Side-chain replacements in a minibinder against an archaeal iron-molybdenum cofactor biosynthesis domain

The target is a dinitrogenase iron-molybdenum cofactor biosynthesis domain-containing protein from Archaea.

Target sequence: MVHVERIEFGEIVIEGRRYAHDVTIHPDGRVTPRSGGHHIRREEVEVVLREGAEVVVVGCGIYGVAKMREEDVEALRSKGAEIHLLKSPDAVEVLKKLSGKRRVGAIIHVTC

Starting binder sequence: SMPEKILRMAADIIREVIRLVKSGKMSLRTAKRILGILERIVHNVLQNFNISEKLEKEVLDLFFEAYDVIDEKENQ

This is the structural model for those sequences.
């Protein structure tokens, strides 16, 4: 997974590039836009799991306003998925700690 | 104080957005635009002023509710 440097309201900096939108960070290092807004869907997590993510980190926004439905989280965890749901600044700190040690995918909301 | 008045005004606008989306009188696109503008305003107030945890929570819970209502409408 690529190195995430920092997050600010409305943007995330990854490998020296500024992304002024929500991103999916794939286990292979690709960074793609996401359009799901304040709801992170089960399918978004399933994509990175199918790509081989060992752990999925979900950034729920600077203030944690974005979310996954509880039933989606439980369904994925019941199948053995390791998912961390955090405010996005905390999610970035977890990504920094896991990078290079585990195969990590991430779904990051960059506003509230 | 002025920062608190701004946050209470934002809360009132969010409540109105919720009502209008629920009643079908506001499009989801318009609701998202209004909420996005309000998010920026609220973030700037929270970054620059000391706001009570109670008032901050009240406003953030309203954003949470508004986005829930929008999601329910999108999945109908």
């Amino acid at each position: 997974m690529v190195h995430v440097e920092r997050i600010e309201f409305g943007e995330i900096v990854i490998e020296g590039r500024r992304y002024a939108h929500d991103v999916t960070i794939h286990p292979d290092g690709r960074v793609t836009p996401r359009s799901g807004g304040h709801h992170i869907r089960r399918e978004e997590v399933e994509v990175v799991l199918r790509e081989g993510a060992e752990v999925v980190v979900v950034g729920c926004g600077i203030y944690g306003v974005a979310k996954m439905r509880e039933e989606d989280v439980e369904a994925l965890r019941s199948k053995g998925a390791e998912i961390h749901l955090l405010k996005s600044p905390d999610a970035v700190e977890v990504l920094k700690k896991l990078s290079g040690k585990r195969r990590v995918g991430a779904i990051i909301h960059v506003t509230c | 104080s002025m920062p608190e008045k701004i946050l209470r005004m934002a809360a009132d606008i969010i409540r109105e957005v919720i009502r209008l989306v629920k009643s079908g009188k506001m499009s989801l696109r318009t609701a998202k635009r209004i909420l996005g503008i309000l998010e920026r305003i609220v973030h700037n107030v929270l970054q620059n002023f000391n706001i009570s945890e109670k008032l901050e929570k009240e406003v953030l819970d309203l954003f949470f509710e508004a986005y829930d209502v929008i999601d329910e409408k999108e999945n109908q």

All structures and binding outcomes here are predicted, and none is measured.

Design 1. E56K reverses a charge on the binder's third helix, where E56 only grazes target Y63. The predicted effect on binding is neutral. K56 rests against Y63 without apparent benefit, and the starting sequence remains the best design so far.

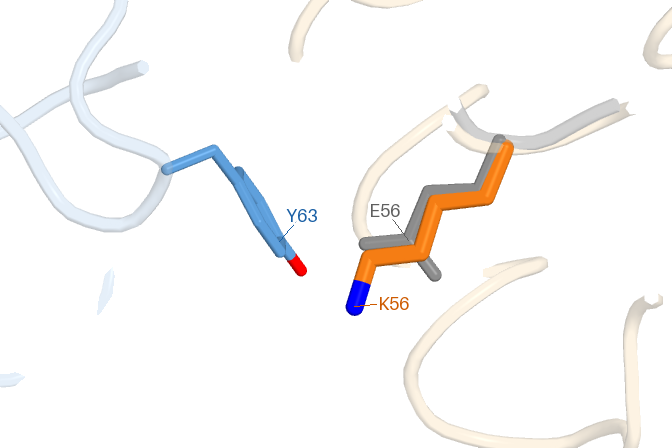
E56K beside target Y63, with the old side chain gray, the new one orange and target residues blue. Here and below, any dashes link polar atoms that lie close in one sampled model; a bond that most other predictions lack is treated as absent in the text.

Design 2. F63L replaces a third-helix ring that lies against target V65. The variant's modelled affinity seems about the same as that of the best design so far. L63 only brushes target V65 and C112, suggesting that a smaller hydrophobic residue suffices here. It is not kept.

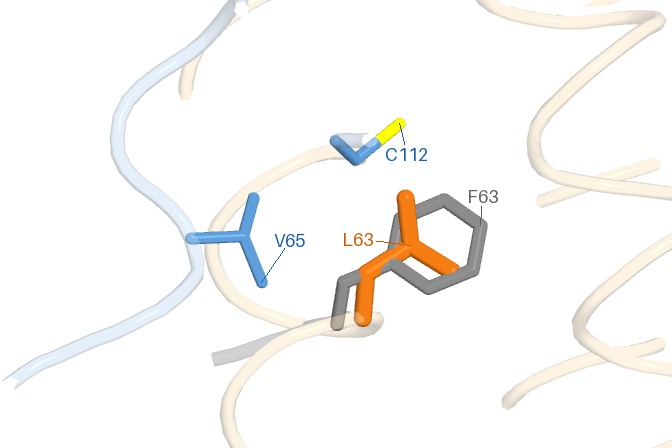
F63L with target V65 and C112.

Design 3. E39N+L60F alters two helices. On the second, E39 hydrogen-bonds to target H38 and T111 and contacts C112; on the third, L60 lies against target Y63. The model suggests far lower affinity, and no reliable bound arrangement emerges. Asparagine may be too short or phenylalanine too bulky, but their effects cannot be separated. Both are dropped.

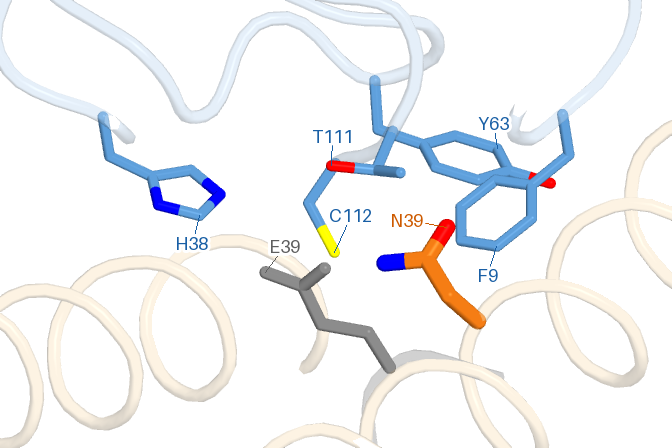
E39N with target F9, H38, Y63, T111 and C112.

Design 4. D68L+E74W replaces D68, which hydrogen-bonds to target H39 and forms a salt bridge with K67, and E74, which has no consistent target contact. This variant is predicted to bind far worse and is discarded. Neither new residue engages the target steadily, although binder D71 gains a hydrogen bond to target H39. Losing the polar contacts of D68 is a plausible cause, but W74 may contribute.

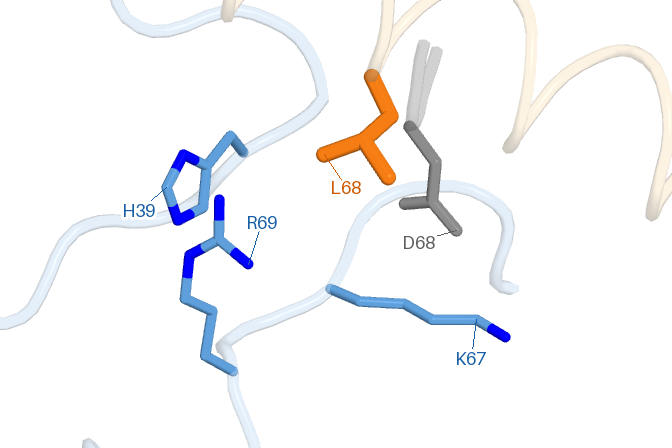
D68L with target H39, K67 and R69.

Design 5. E39Y puts an aromatic ring in place of the carboxylate that bonds to target H38 and T111. It is expected to weaken the complex greatly and is not kept. The binder has no dependable placement, perhaps because tyrosine cannot reproduce the charge and hydrogen-bond geometry of glutamate.

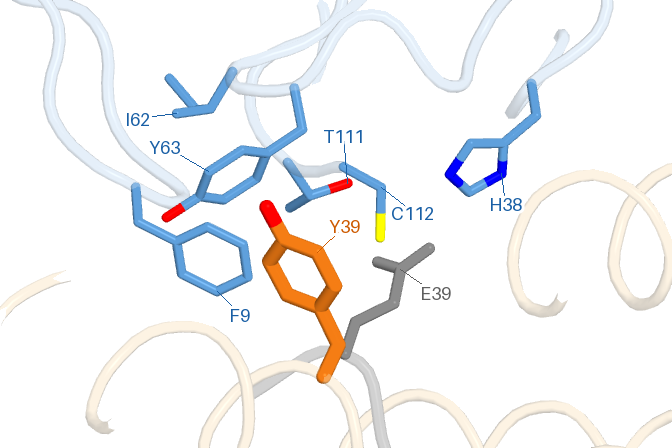
E39Y with target F9, H38, I62, Y63, T111 and C112.

Design 6. L60A shortens the leucine that rests on target Y63. The computed result is a looser binder, so L60 stays. A60 barely reaches target Y63 and V65. Binder E56 and D61 gain salt bridges to target K87 and K67, respectively, but E39 loses its hydrogen bonds and D68 its salt bridge. The leucine probably helps seat the whole binder.

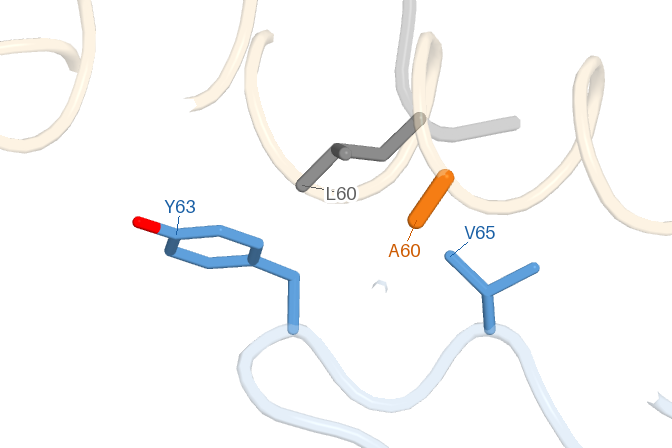
L60A with target Y63 and V65.

Design 7. E56K+D71W replaces E56, which skims target Y63, and D71, which contacts target H39 and forms salt bridges with R41 and R69. The predicted effect is favorable, and this becomes the best design so far. K56 still only skims Y63, while W71 lies against target H39 and R69. Binder E39 gains a hydrogen bond to the target C112 backbone, and binder N75 gains one to target R41. Since E56K alone is neutral, the tryptophan probably supplies the gain, its broad ring being well suited to histidine and arginine side chains.

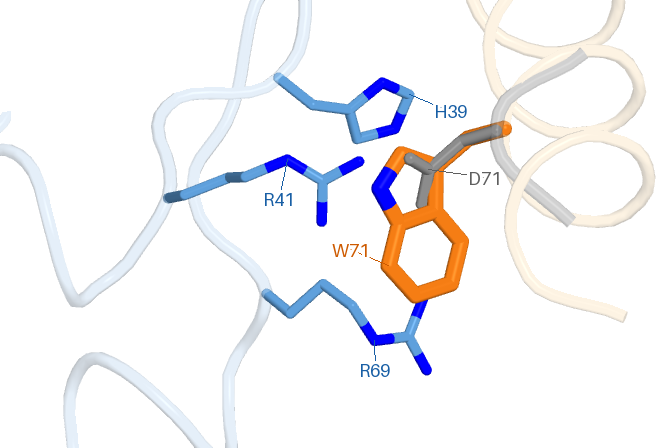
D71W with target H39, R41 and R69.

Design 8. L60E+E72S replaces the leucine against target Y63 and a glutamate with no stable target contact. Modelled affinity appears far lower than for design 7, and the pair is dropped. No trustworthy bound structure results. Placing a charge at a hydrophobic contact is the likelier cause, though neither replacement is tested alone.

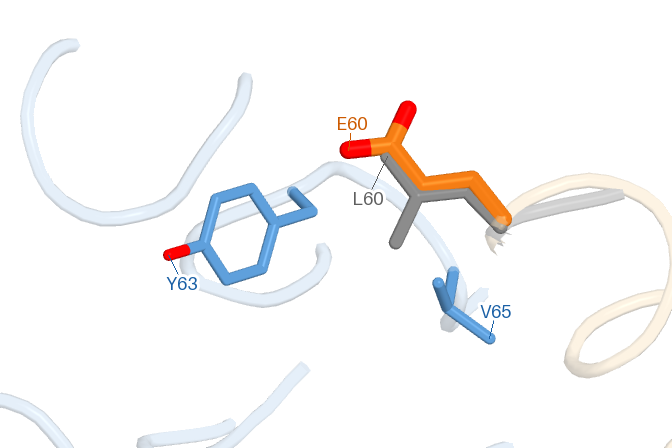
L60E with target Y63 and V65, the variant laid onto the earlier design's pose.

Design 9. N75Q lengthens the amide near the binder's C terminus that hydrogen-bonds to target R41. The model leaves affinity about where it was, and N75 is retained. Q75 makes no lasting target contact, so that hydrogen bond seems to contribute little.

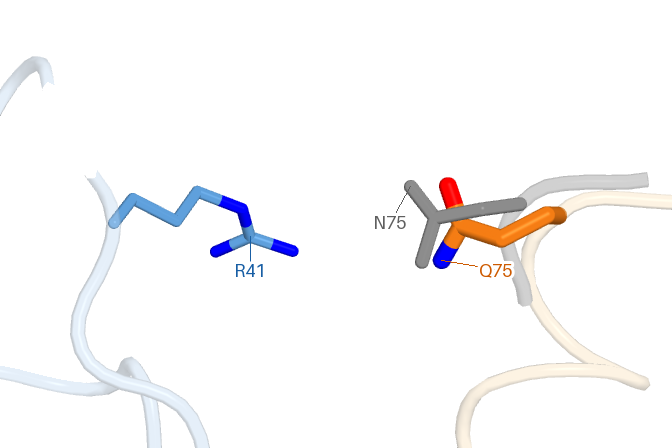
N75Q with target R41.

Design 10. L60P introduces proline within the third helix, where leucine meets target Y63. The variant is computed to bind far worse and is set aside. P60 still contacts Y63, but binder E39 loses its hydrogen bonds to target T111 and the C112 backbone. Proline lacks both the reach of leucine and a backbone amide hydrogen, so it may distort the helix and shift the binder.

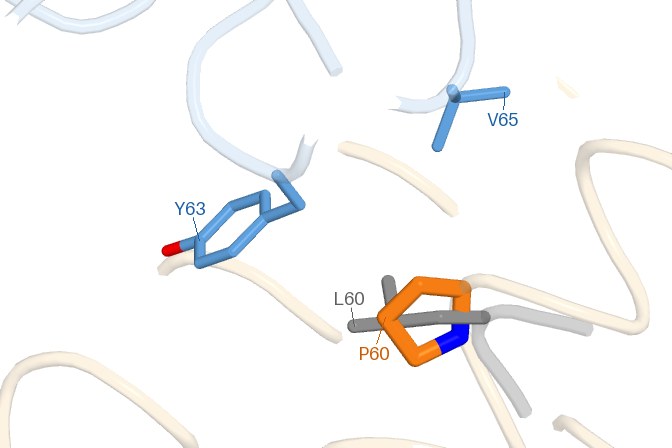
L60P with target Y63 and V65.

Design 11. E39Q removes the charge from a residue that now contacts target F9 and C112 and hydrogen-bonds to H38, T111 and the C112 backbone. A weaker complex is expected, and E39 stays. Q39 keeps the bonds to T111 and C112 but loses H38 and F9, while binder Y67 loses its packing on target V65. Matching the shape of glutamate seems insufficient without the carboxylate.

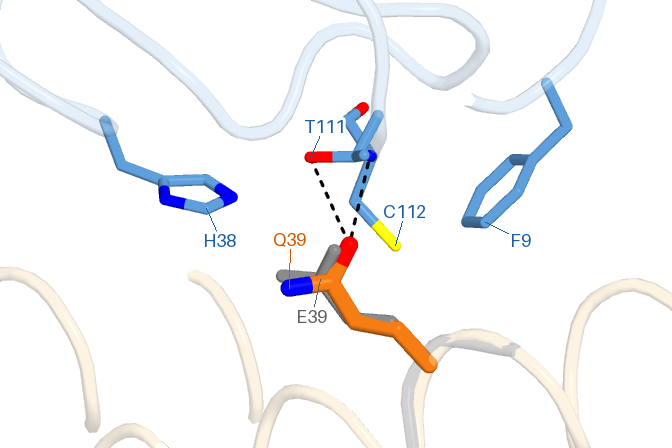
E39Q with target F9, H38, T111 and C112.

Design 12. F63H substitutes a smaller, polar ring for the one against target V65. It likely makes a far looser binder in the model and is not adopted. H63 hardly meets V65, and binder E39 loses its bond to the target C112 backbone. Given that leucine is tolerated, hydrophobicity probably matters more here than a ring.

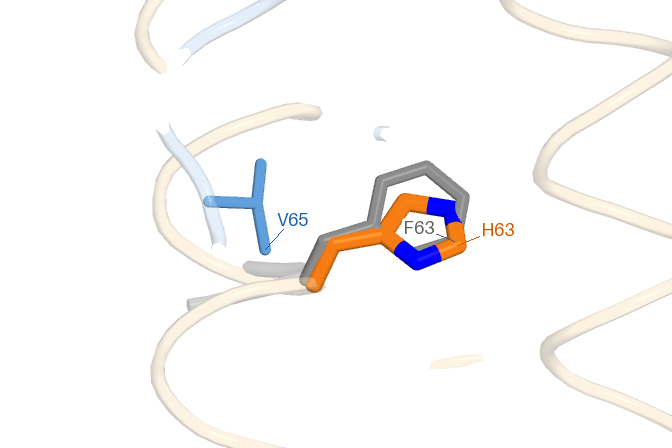
F63H with target V65.

Design 13. E39I+D68N removes the carboxylates that bond to target H38, T111 and C112 and pair with target K67, respectively. The predicted effect is strongly unfavorable, and neither is kept. I39 lies against target F9 and C112 without hydrogen bonds, and N68 has no steady partner. Either loss of polar contact could be responsible.

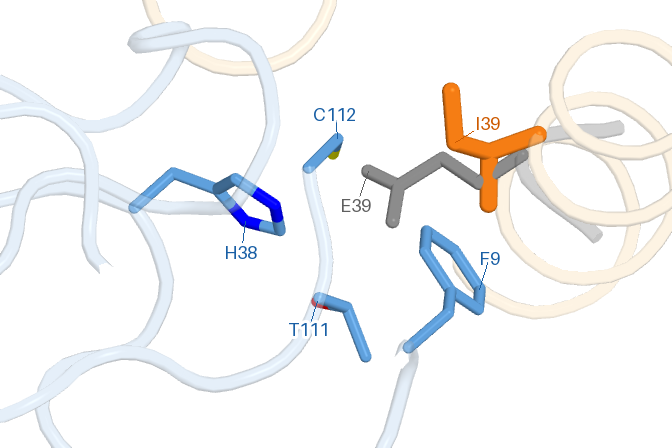
E39I with target F9, H38, T111 and C112.

Design 14. H43Q replaces a second-helix histidine that contacts target F9 and Y63 and hydrogen-bonds to Y63. Computed affinity seems far lower, so H43 stays. The variant finds no convincing position on the target. Glutamine can also hydrogen-bond, which suggests that the flat histidine ring matters beside these aromatic residues.

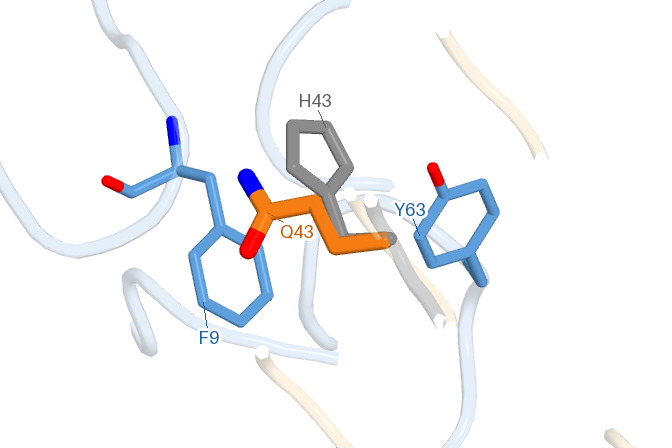
H43Q with target F9 and Y63, the variant laid onto the earlier design's pose.

Design 15. F64G removes a third-helix side chain that rests on target V65 and K67. The model suggests higher affinity, and this becomes the best design so far. Binder G64 scarcely touches V65, and binder F63 and Y67 lose their packing on it. Meanwhile, binder L60 gains contact with target V65, and W71 with target R41. Removing the ring may let the helix settle differently, but the contacts do not clearly explain the gain.

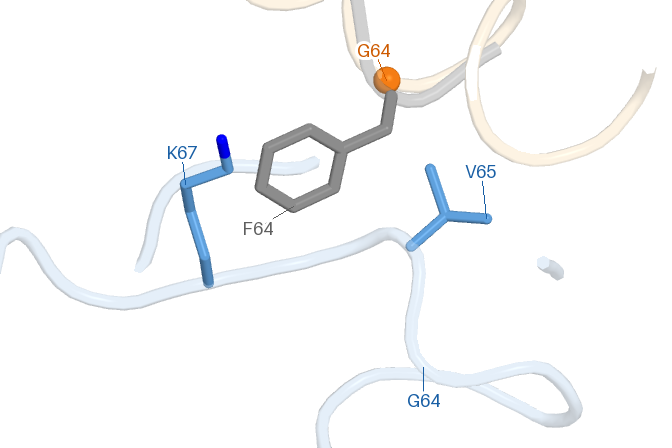
Binder F64G with target G64, V65 and K67.

Design 16. Q47W+W71L replaces a second-helix glutamine that grazes target Y63 and the tryptophan against target H39, R41 and R69. The variant is predicted to bind far worse than design 15 and is discarded. W47 reaches target E11 and A20, while L71 has no consistent contact. Binder Y67 regains target V65, but K56 loses its packing on target Y63 and N75 its bond to R41. The missing ring at position 71 could explain this, as could added bulk at 47.

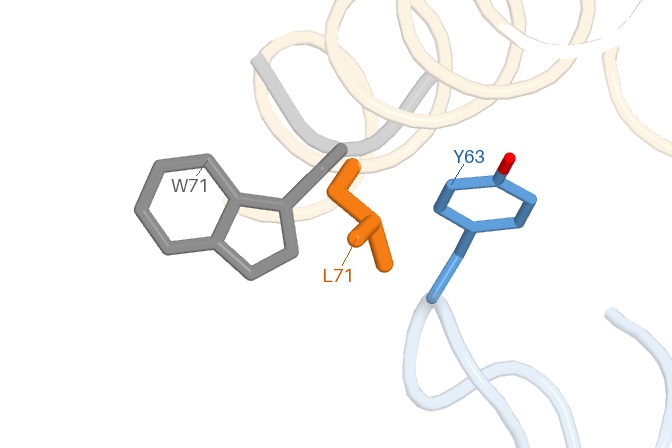
W71L with target Y63, the old binder laid onto the new pose.

Design 17. L46M exchanges a second-helix leucine against target Y63 for a more flexible side chain. The complex is expected to be about as strong as before, and L46 is retained. M46 also lies against Y63; binder Y67 regains target V65, while K56 loses its packing on Y63. Either hydrophobic residue seems adequate.

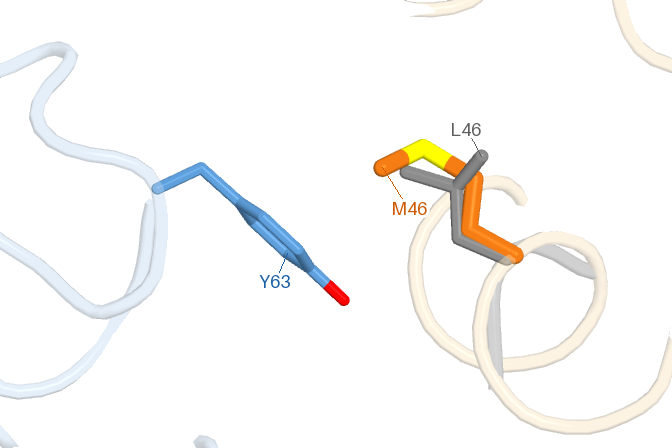
L46M with target Y63.

The best design overall is design 15, carrying E56K+F64G+D71W. It is predicted to bind far better than the start, with a confidently modelled interface.

Final binder sequence: SMPEKILRMAADIIREVIRLVKSGKMSLRTAKRILGILERIVHNVLQNFNISEKLKKEVLDLFGEAYDVIWEKENQ

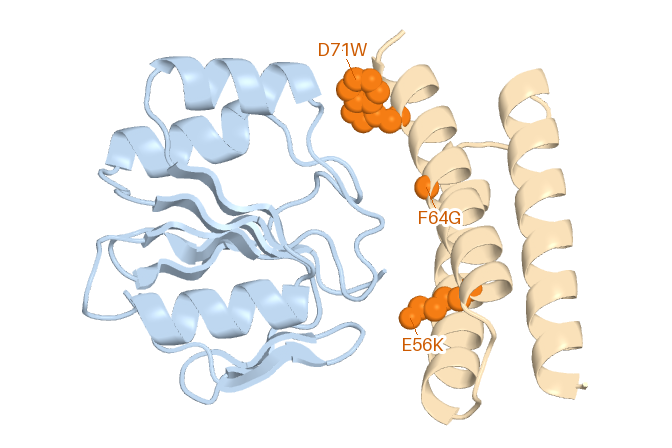
The final complex, with the target pale blue, the binder pale orange and side chains that differ from the start as orange spheres.

The predictions favor a binder whose second and third helices meet the target's loops with both polar and hydrophobic side chains. On the second helix, they favor glutamate at 39 for target H38, T111 and C112, and histidine at 43 for target F9 and Y63. Binder R40 also contacts target F9, and leucine or methionine at 46 covers target Y63.

On the third helix, they favor leucine at 60 against target Y63 and V65, a hydrophobic residue at 63, glycine over phenylalanine at 64, and tryptophan at 71 against target H39, R41 and R69. Binder Y67 rests on target H38. Aspartate at 68, facing target H39 and K67, appears worth keeping, although it is replaced only alongside other changes. Positions 56 and 75 seem tolerant. The predictions disfavor losing the carboxylate at 39, glutamine at 43, alanine or proline at 60, and histidine at 63.